# Designing an antibody Fv against the YsxB-like protein

The target was the YsxB-like protein: MIKICIETDGYKFIGYNIFGHANFAPKGKDIVCSAVSSIAQTAILGLNEILKKNIIFEQDISLGFLKVMINNPDKDSDLIIRTMALALERLEKIYPQNISVKYNKLN

The starting Fv had heavy (HC) and light (LC) chains, each numbered sequentially: VH: QVQLVQSGAEVKKPGASVKVSCKASGYISDDIFIHWVRQAPGQGLEWMGYIVLYYNRAKYNEKFKGKATMTSDTSASTAYMELSSLRSDDTAVYYCARSEFESPLIFKYWGQGTTVTVSS VL: DIVMTQSPSTLSASVGDRVTITCKASQSINKLLAWYQQKPGKAPKLLISDASKLQSGVPSRFSGSGSGTEFTLTISSLQPDDFATYFCQQKFQTPTTFGQGTKLEIK

Predicted starting complex, target first:
Amino acid sequence: MIKICIETDGYKFIGYNIFGHANFAPKGKDIVCSAVSSIAQTAILGLNEILKKNIIFEQDISLGFLKVMINNPDKDSDLIIRTMALALERLEKIYPQNISVKYNKLN
Amino acid sequence: QVQLVQSGAEVKKPGASVKVSCKASGYISDDIFIHWVRQAPGQGLEWMGYIVLYYNRAKYNEKFKGKATMTSDTSASTAYMELSSLRSDDTAVYYCARSEFESPLIFKYWGQGTTVTVSS
Amino acid sequence: DIVMTQSPSTLSASVGDRVTITCKASQSINKLLAWYQQKPGKAPKLLISDASKLQSGVPSRFSGSGSGTEFTLTISSLQPDDFATYFCQQKFQTPTTFGQGTKLEIK
């Protein structure tokens, strides 16, 4: 299962974490893993390349681990994370045994 | 109930090695990170790295690369840390601590600590 | 690496006192700061996560505040059980780093 946690302070999204493998198909042919990865990486491009946000990025591909933190979140970075979250939630509805999306509120 | 139980105290001579164990019990999932934290006598806490228990994958604080080797045995729910080429300044209490992927750097559960003494 | 600096290093106080311990980060860490209590011969105990989130089972006399680079831990009315060493930790990025500690002693 791919576990996804999206972090908020109650007002802005401050980051997200992803861990694990979908176990939908063999490595290299897992369309669920590829879909989650594409959505999460697209959000990084929006944050880093388009918005020029300072992000903290850590990854271990072998674990399916990705950690993204936004140093100075704002309305524009929220738009990107909200869009990513919606896409991941729709994938969760299609593949409920392979994807889990949840939110963590700091306060 | 989550618990981390560490192996007992060790007395070693300079140049030797030591292997400390940390057995996890209670709720077990595939997203368990076991961190190693050292505390020299009368000093603060220093993060050494983590092992992802289920995957036997380690990430090291650069300061401890080459000194520490972290491994795990998932069938025994046990993490290990081996310290090589021991010196007197490796004398410390070594803690294991558990986190999960949602908050991978929050240490809610700690082992009791393992005292390693390096003396001639 | 992010350097965490605590003050004071030692604090003498009496039961019933209000005490404040401060922690300064060498760069912004948002609210991604934790506080731990450690008694002699024991493992650290997590008191507060995310600068101000009190952990389950921790007395309400403990509180935390701050964001960015400056953070405080406050004990509103010191109890005998509170004499210990306190550490802050930044959980913003690896290597996660701790302050040098503040020893709280009975006057």
């Amino acid at each position: 299962m791919i576990k996804i946690c999206i972090e908020t302070d109650g007002y802005k999204f401050i980051g997200y974490n992803i861990f694990g493998h979908a176990n939908f198909a063999p490595k290299g042919k897992d369309i669920v893993c590829s879909a989650v990865s594409s959505i999460a990486q697209t959000a990084i491009l929006g944050l880093n390349e388009i918005l020029k946000k300072n992000i903290i990025f850590e990854q271990d591909i072998s674990l399916g681990f990705l950690k993204v933190m936004i140093n100075n979140p704002d309305k524009d970075s929220d738009l990107i994370i909200r869009t990513m979250a919606l896409a991941l939630e729709r994938l969760e509805k299609i593949y409920p045994q392979n994807i889990s999306v949840k939110y963590n509120k700091l306060n | 109930q989550v618990q981390l139980v560490q192996s007992g105290a060790e007395v070693k001579k300079p140049g030797a090695s030591v292997k400390v164990s940390c057995k996890a019990s209670g709720y077990i999932s595939d997203d368990i990170f076991i961190h190693w934290v050292r505390q020299a006598p009368g000093q603060g806490l220093e993060w050494m790295g983590y092992i992802v228990l289920y995957y036997n994958r380690a990430k090291y604080n650069e300061k401890f690369k080459g000194k520490a080797t972290m491994t795990s045995d998932t069938s025994a729910s046990t993490a290990y840390m081996e310290l090589s080429s021991l010196r007197s300044d490796d004398t410390a209490v070594y803690y294991c601590a558990r986190s999960e992927f949602e908050s991978p750097l929050i240490f809610k559960y700690w082992g009791q600590g393992t005292t390693v003494t390096v003396s001639s | 690496d992010i350097v965490m600096t605590q003050s004071p290093s030692t604090l003498s106080a009496s039961v019933g006192d209000r005490v404040t311990i401060t922690c300064k980060a060498s760069q912004s860490i948002n609210k991604l700061l934790a506080w731990y209590q450690q008694k002699p011969g024991k493992a650290p105990k997590l008191l507060i996560s995310d600068a101000s989130k009190l952990q389950s089972g921790v007395p309400s006399r403990f509180s935390g505040s701050g964001s960015g680079t400056e953070f405080t831990l406050t004990i509103s009315s010191l109890q005998p059980d509170d004499f210990a060493t306190y550490f802050c930790q930044q959980k913003f990025q690896t290597p996660t780093t701790f302050g040098q500690g503040t020893k709280l002693e009975i006057k």

All structures and binding effects here were computed, and would need experiments to confirm them.

## The third loops and HC CDR2

Round 1 combined HC F101Y, LC L32F and LC T94S. HC F101 had lain against target K3, I4, C5, N17 and F19, LC L32 against target M69 and L106, and LC T94 had hydrogen-bonded to target E58. The trio was expected to strengthen the complex and became the incumbent.

The tyrosine kept most of its predecessor's contacts, the phenylalanine exchanged target L106 for I14, and the serine let go. LC S28 and LC N30 gained hydrogen bonds to target N71, while LC F92 lost its backbone bond to target K67. No single change could be credited.

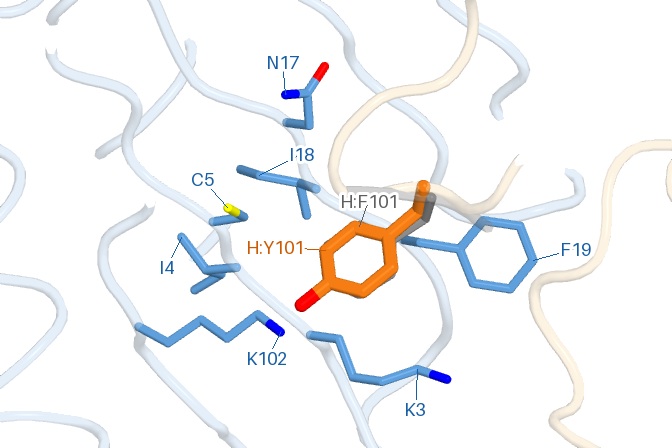
HC F101Y, old side chain gray and new orange, is shown with target residues including K3, C5, N17 and F19 in blue. Here and below, any dashes link polar atoms that lie close in one sampled model; the text follows the consensus of the predictions, so the two can differ.

Round 2 tried HC D30E, HC R57N and LC N30D. HC D30 had formed a salt bridge with target K3, HC R57 had engaged target D60, S62 and L63, and LC N30 had hydrogen-bonded to target N71. The model said the interface was greatly weakened, and the incumbent stayed. No reliable pose emerged. Losing the arginine's charge beside target D60 was one possible cause.

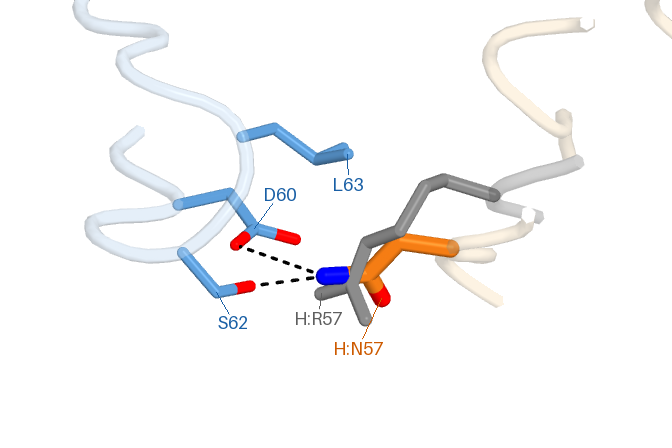
HC R57N is shown with target D60, S62 and L63.

Round 3 made HC L53I, HC R57K and HC P104N. The leucine had lacked a steady partner, the arginine had paired with target D60, and the proline had rested on target K67. The predicted binding outlook was strongly negative, and the set was dropped. The pose was uncertain. Lysine preserved the charge, so arginine's reach and hydrogen bonding may have mattered, though either companion change could have been responsible.

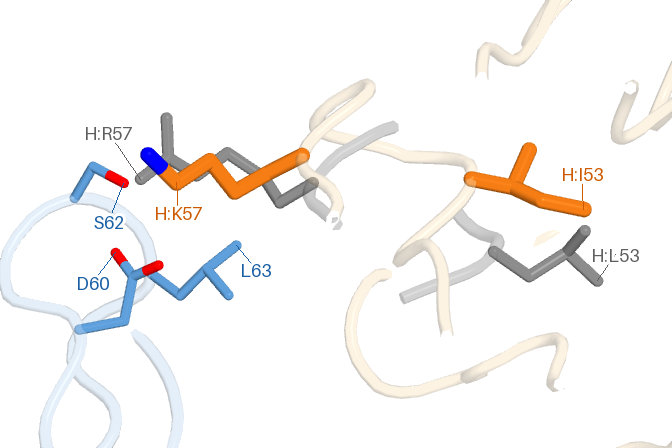
HC R57K and HC L53I are shown with target D60, S62 and L63.

Round 4 tested HC P104Y, replacing the proline against target K67. Its computed influence on binding was about neutral, so the proline stayed. The tyrosine reached target F65 as well as K67, suggesting room for a larger ring but little reward.

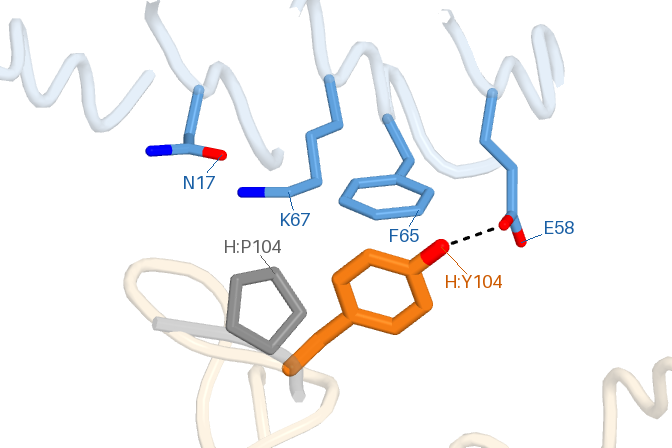
HC P104Y is shown with target N17, E58, F65 and K67.

Round 5 introduced HC K59I at a lysine salt-bridged to target E58. The change was expected to weaken the complex severely and was discarded. The variant could not be placed with confidence. Isoleucine probably left the target carboxylate without a needed countercharge.

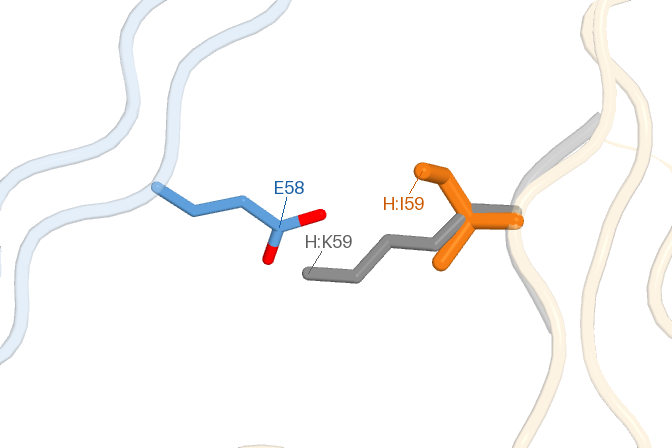
HC K59I, laid onto the earlier design's pose, is shown with target E58.

## LC CDR2 and the first loops

Round 6 made LC D50I, where aspartate had sat against target L106. The model said this strengthened the interface, and the variant became the incumbent. Isoleucine kept that contact, and LC K31 gained a salt bridge to target D9. A nonpolar side chain probably suited the target leucine better, and removing the acid may have freed the lysine to pair across the interface.

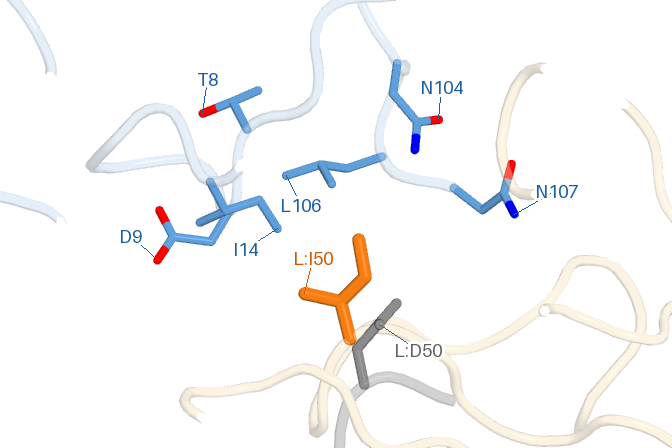
LC D50I is shown with target residues including D9, I14 and L106.

Round 7 combined HC F33W, HC Y101F and LC S28G. HC F33 had touched target F19 and F65, HC Y101 had covered target K3, I4, C5 and F19, and LC S28 had hydrogen-bonded to target N71. The modelled outlook was much poorer, and none was kept.

Both rings retained their partners, but glycine only grazed target N71. HC E102 also lost its backbone bond to target N17 and its packing against target K102. Extra bulk or the missing hydroxyls could have contributed.

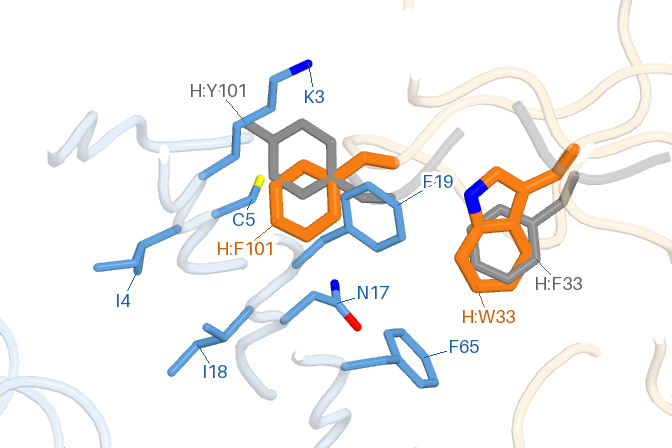
HC Y101F and HC F33W are shown with target residues including K3, C5, F19 and F65.

Round 8 tested LC N30I, at an asparagine hydrogen-bonded to the backbone of target I70 and N71. The change was predicted to disfavor binding strongly and was set aside. No dependable pose was found. The target's backbone probably needed a polar partner, which isoleucine's side chain could not provide.

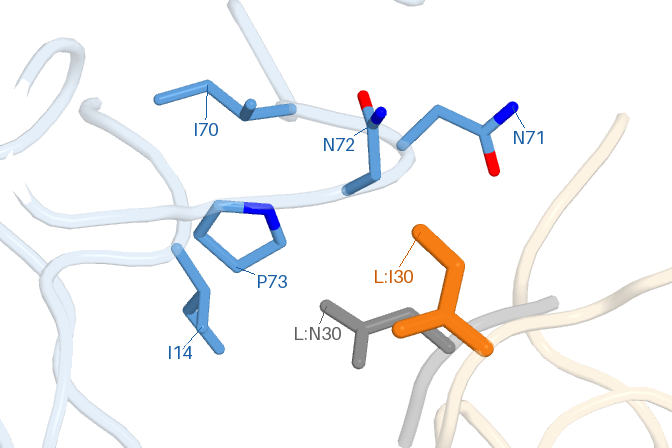
LC N30I is shown with target residues including I70, N71 and P73.

## Around target K67 and E58

Round 9 introduced HC L105R, where leucine had just brushed target K67. A far weaker complex was expected, so the leucine remained. Arginine pressed against that lysine, the pose shifted, and contacts with target K3, I4 and N71 were lost. Repulsion between the positive charges was a likely contributor.

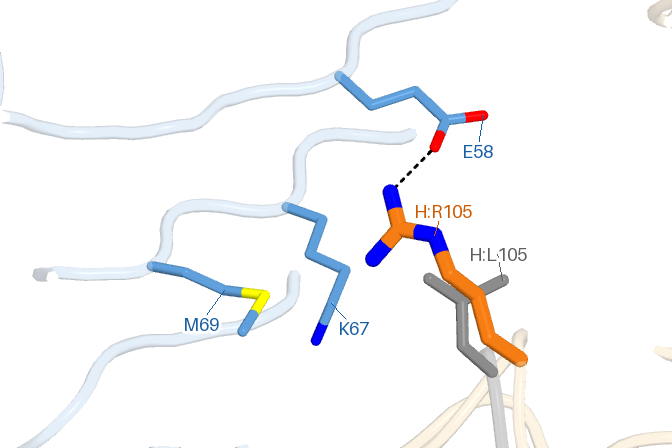
HC L105R is shown with target E58, K67 and M69.

Round 10 made HC Y50F, at a tyrosine hydrogen-bonded to target E58. The model said the interface weakened sharply, and the incumbent stood. The pose was unresolved, but only a hydroxyl had been removed, which pointed to that hydrogen bond as important.

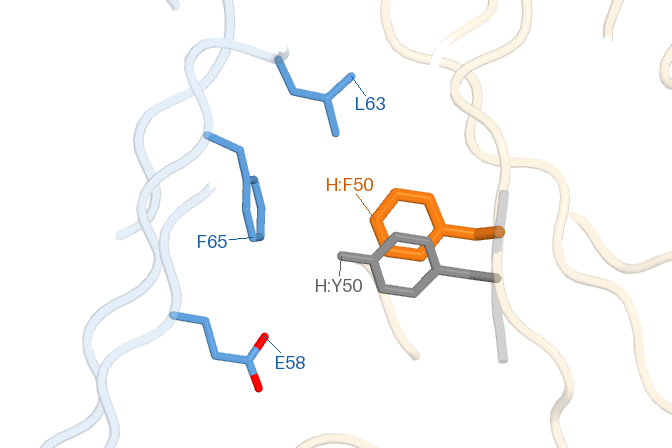
HC Y50F is shown with target E58, L63 and F65.

Round 11 returned to the leucine beside target K67 with HC L105W. The predicted outlook was negative, and the change was rejected. Tryptophan lay against that lysine, but losses elsewhere included the bridge from LC K31 to target D9. Together with round 9, this suggested that bulk was costly here, and bulk with positive charge more so.

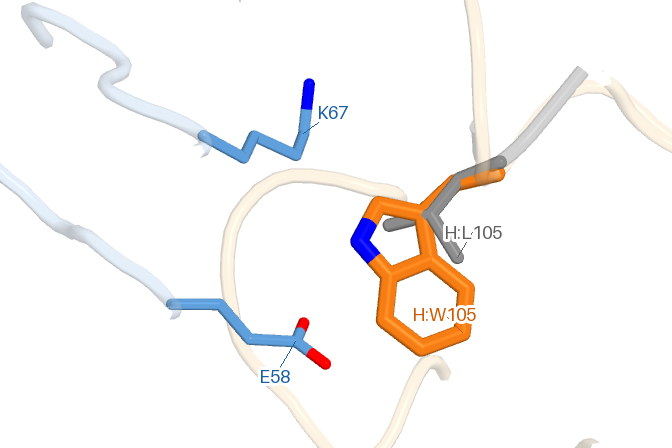
HC L105W is shown with target E58 and K67.

## The target's tail and the third loops

Round 12 tried HC I106L, at a residue with no steady target contact. The change was computed to favor binding and joined the incumbent. Leucine only skimmed target N107, too little to explain the gain.

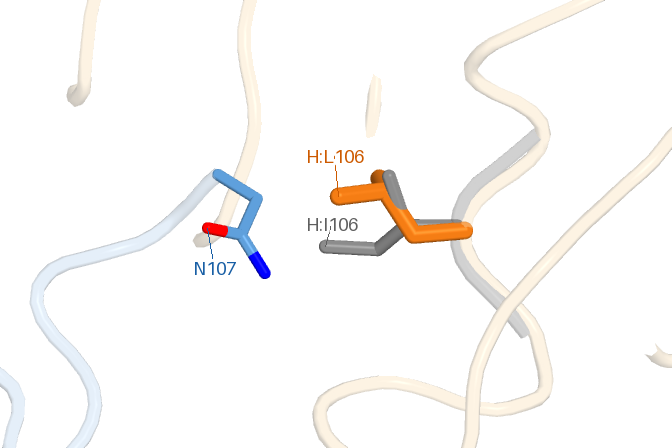
HC I106L is shown with target N107.

Round 13 combined HC D31Y, HC R57K and HC E102Y. The original residues had formed salt bridges with target K3, D60 and K102, respectively. The set was expected to weaken the complex greatly and was dropped. No trustworthy pose resulted. Removing acids that faced lysines offered a plausible reason, although the arginine change could not be excluded.

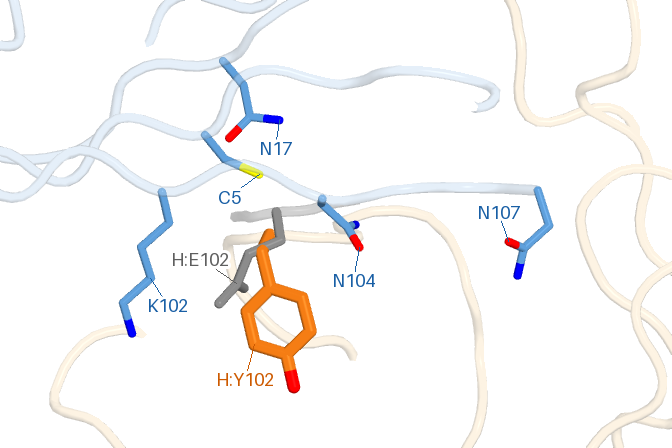
HC E102Y is shown with target residues including C5, N17 and K102.

Round 14 made HC Y101F, LC N30I and LC Q55E. The tyrosine had covered target K3, I4, C5 and F19, the asparagine had hydrogen-bonded to target I70 and N71, and the glutamine had grazed target N107. The model said the interface was much weaker, and the incumbent held.

Phenylalanine traded target I4 for N17, isoleucine touched target N71 without hydrogen bonds, and glutamate had no steady partner. LC N30I was the leading suspect, given its effect alone in round 8.

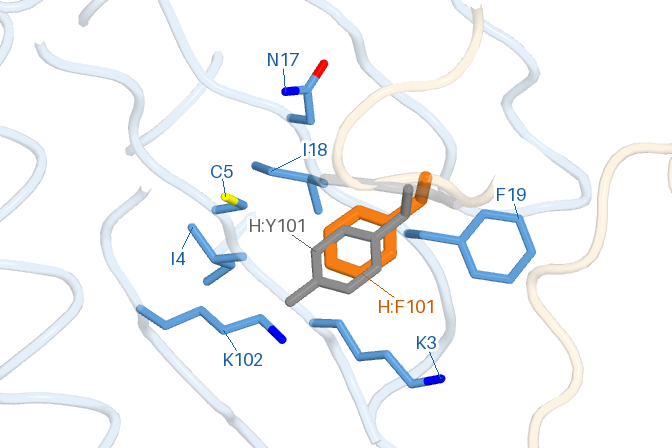
HC Y101F is shown with target residues including K3, C5, N17 and F19.

Round 15 tested LC F92L, where the ring had spanned target I56, M69 and N71. The computed outlook was negative, so phenylalanine stayed. Leucine gained a backbone bond to target K67 but no longer reached target N71, and LC N30 lost its bond to target I70. The larger ring may have steadied this edge of the interface.

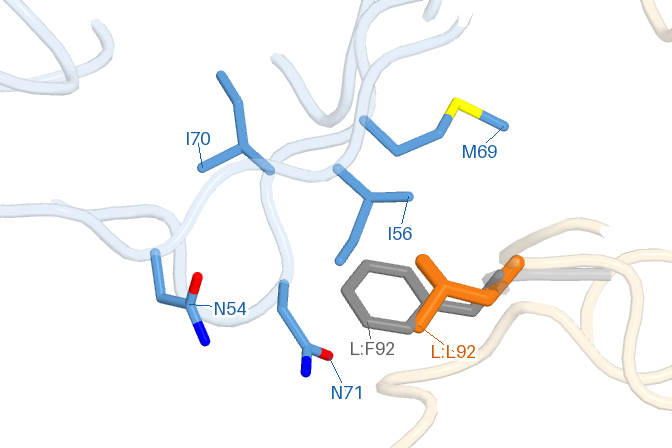
LC F92L is shown with target residues including I56, M69 and N71.

## The whole interface

The best design, from round 12, carried HC F101Y, HC I106L, LC L32F, LC D50I and LC T94S. It had a confidently modelled interface and was predicted to bind far better than the start.

Its sequence was: VH: QVQLVQSGAEVKKPGASVKVSCKASGYISDDIFIHWVRQAPGQGLEWMGYIVLYYNRAKYNEKFKGKATMTSDTSASTAYMELSSLRSDDTAVYYCARSEYESPLLFKYWGQGTTVTVSS VL: DIVMTQSPSTLSASVGDRVTITCKASQSINKFLAWYQQKPGKAPKLLISIASKLQSGVPSRFSGSGSGTEFTLTISSLQPDDFATYFCQQKFQSPTTFGQGTKLEIK

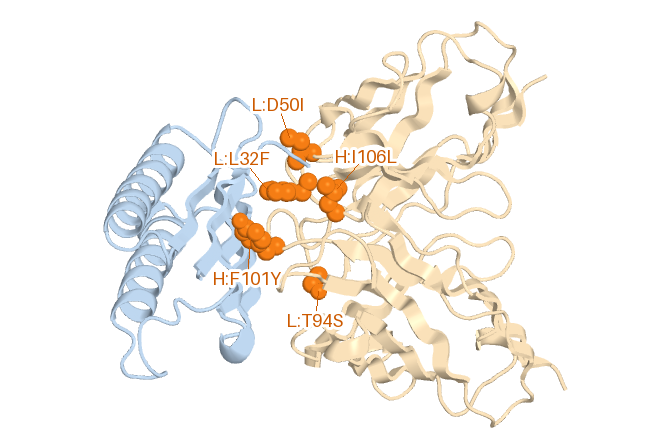
The final complex is shown with the target pale blue, the binder pale orange and the changed side chains as orange spheres.

The predictions favored nonpolar packing supported by matched charges. HC F33, HC V52, HC Y55 and HC Y101 gathered around target F19. The acids HC D30 and HC D31 met target K3, and HC E102 met target K102, while the basic HC R57 and HC K59 met target D60 and E58. Of these charged residues, only HC K59 was changed alone.

Single changes gave the clearest predicted preferences: a hydroxyl at HC 50 and a positive charge at HC 59 for target E58, a hydrogen-bonding amide at LC 30, a nonpolar side chain at LC 50, an aromatic ring at LC 92 and leucine at HC 106. The predictions argued against stripping away those polar partners, shrinking LC F92, or placing a bulky residue, especially a positive one, at HC 105.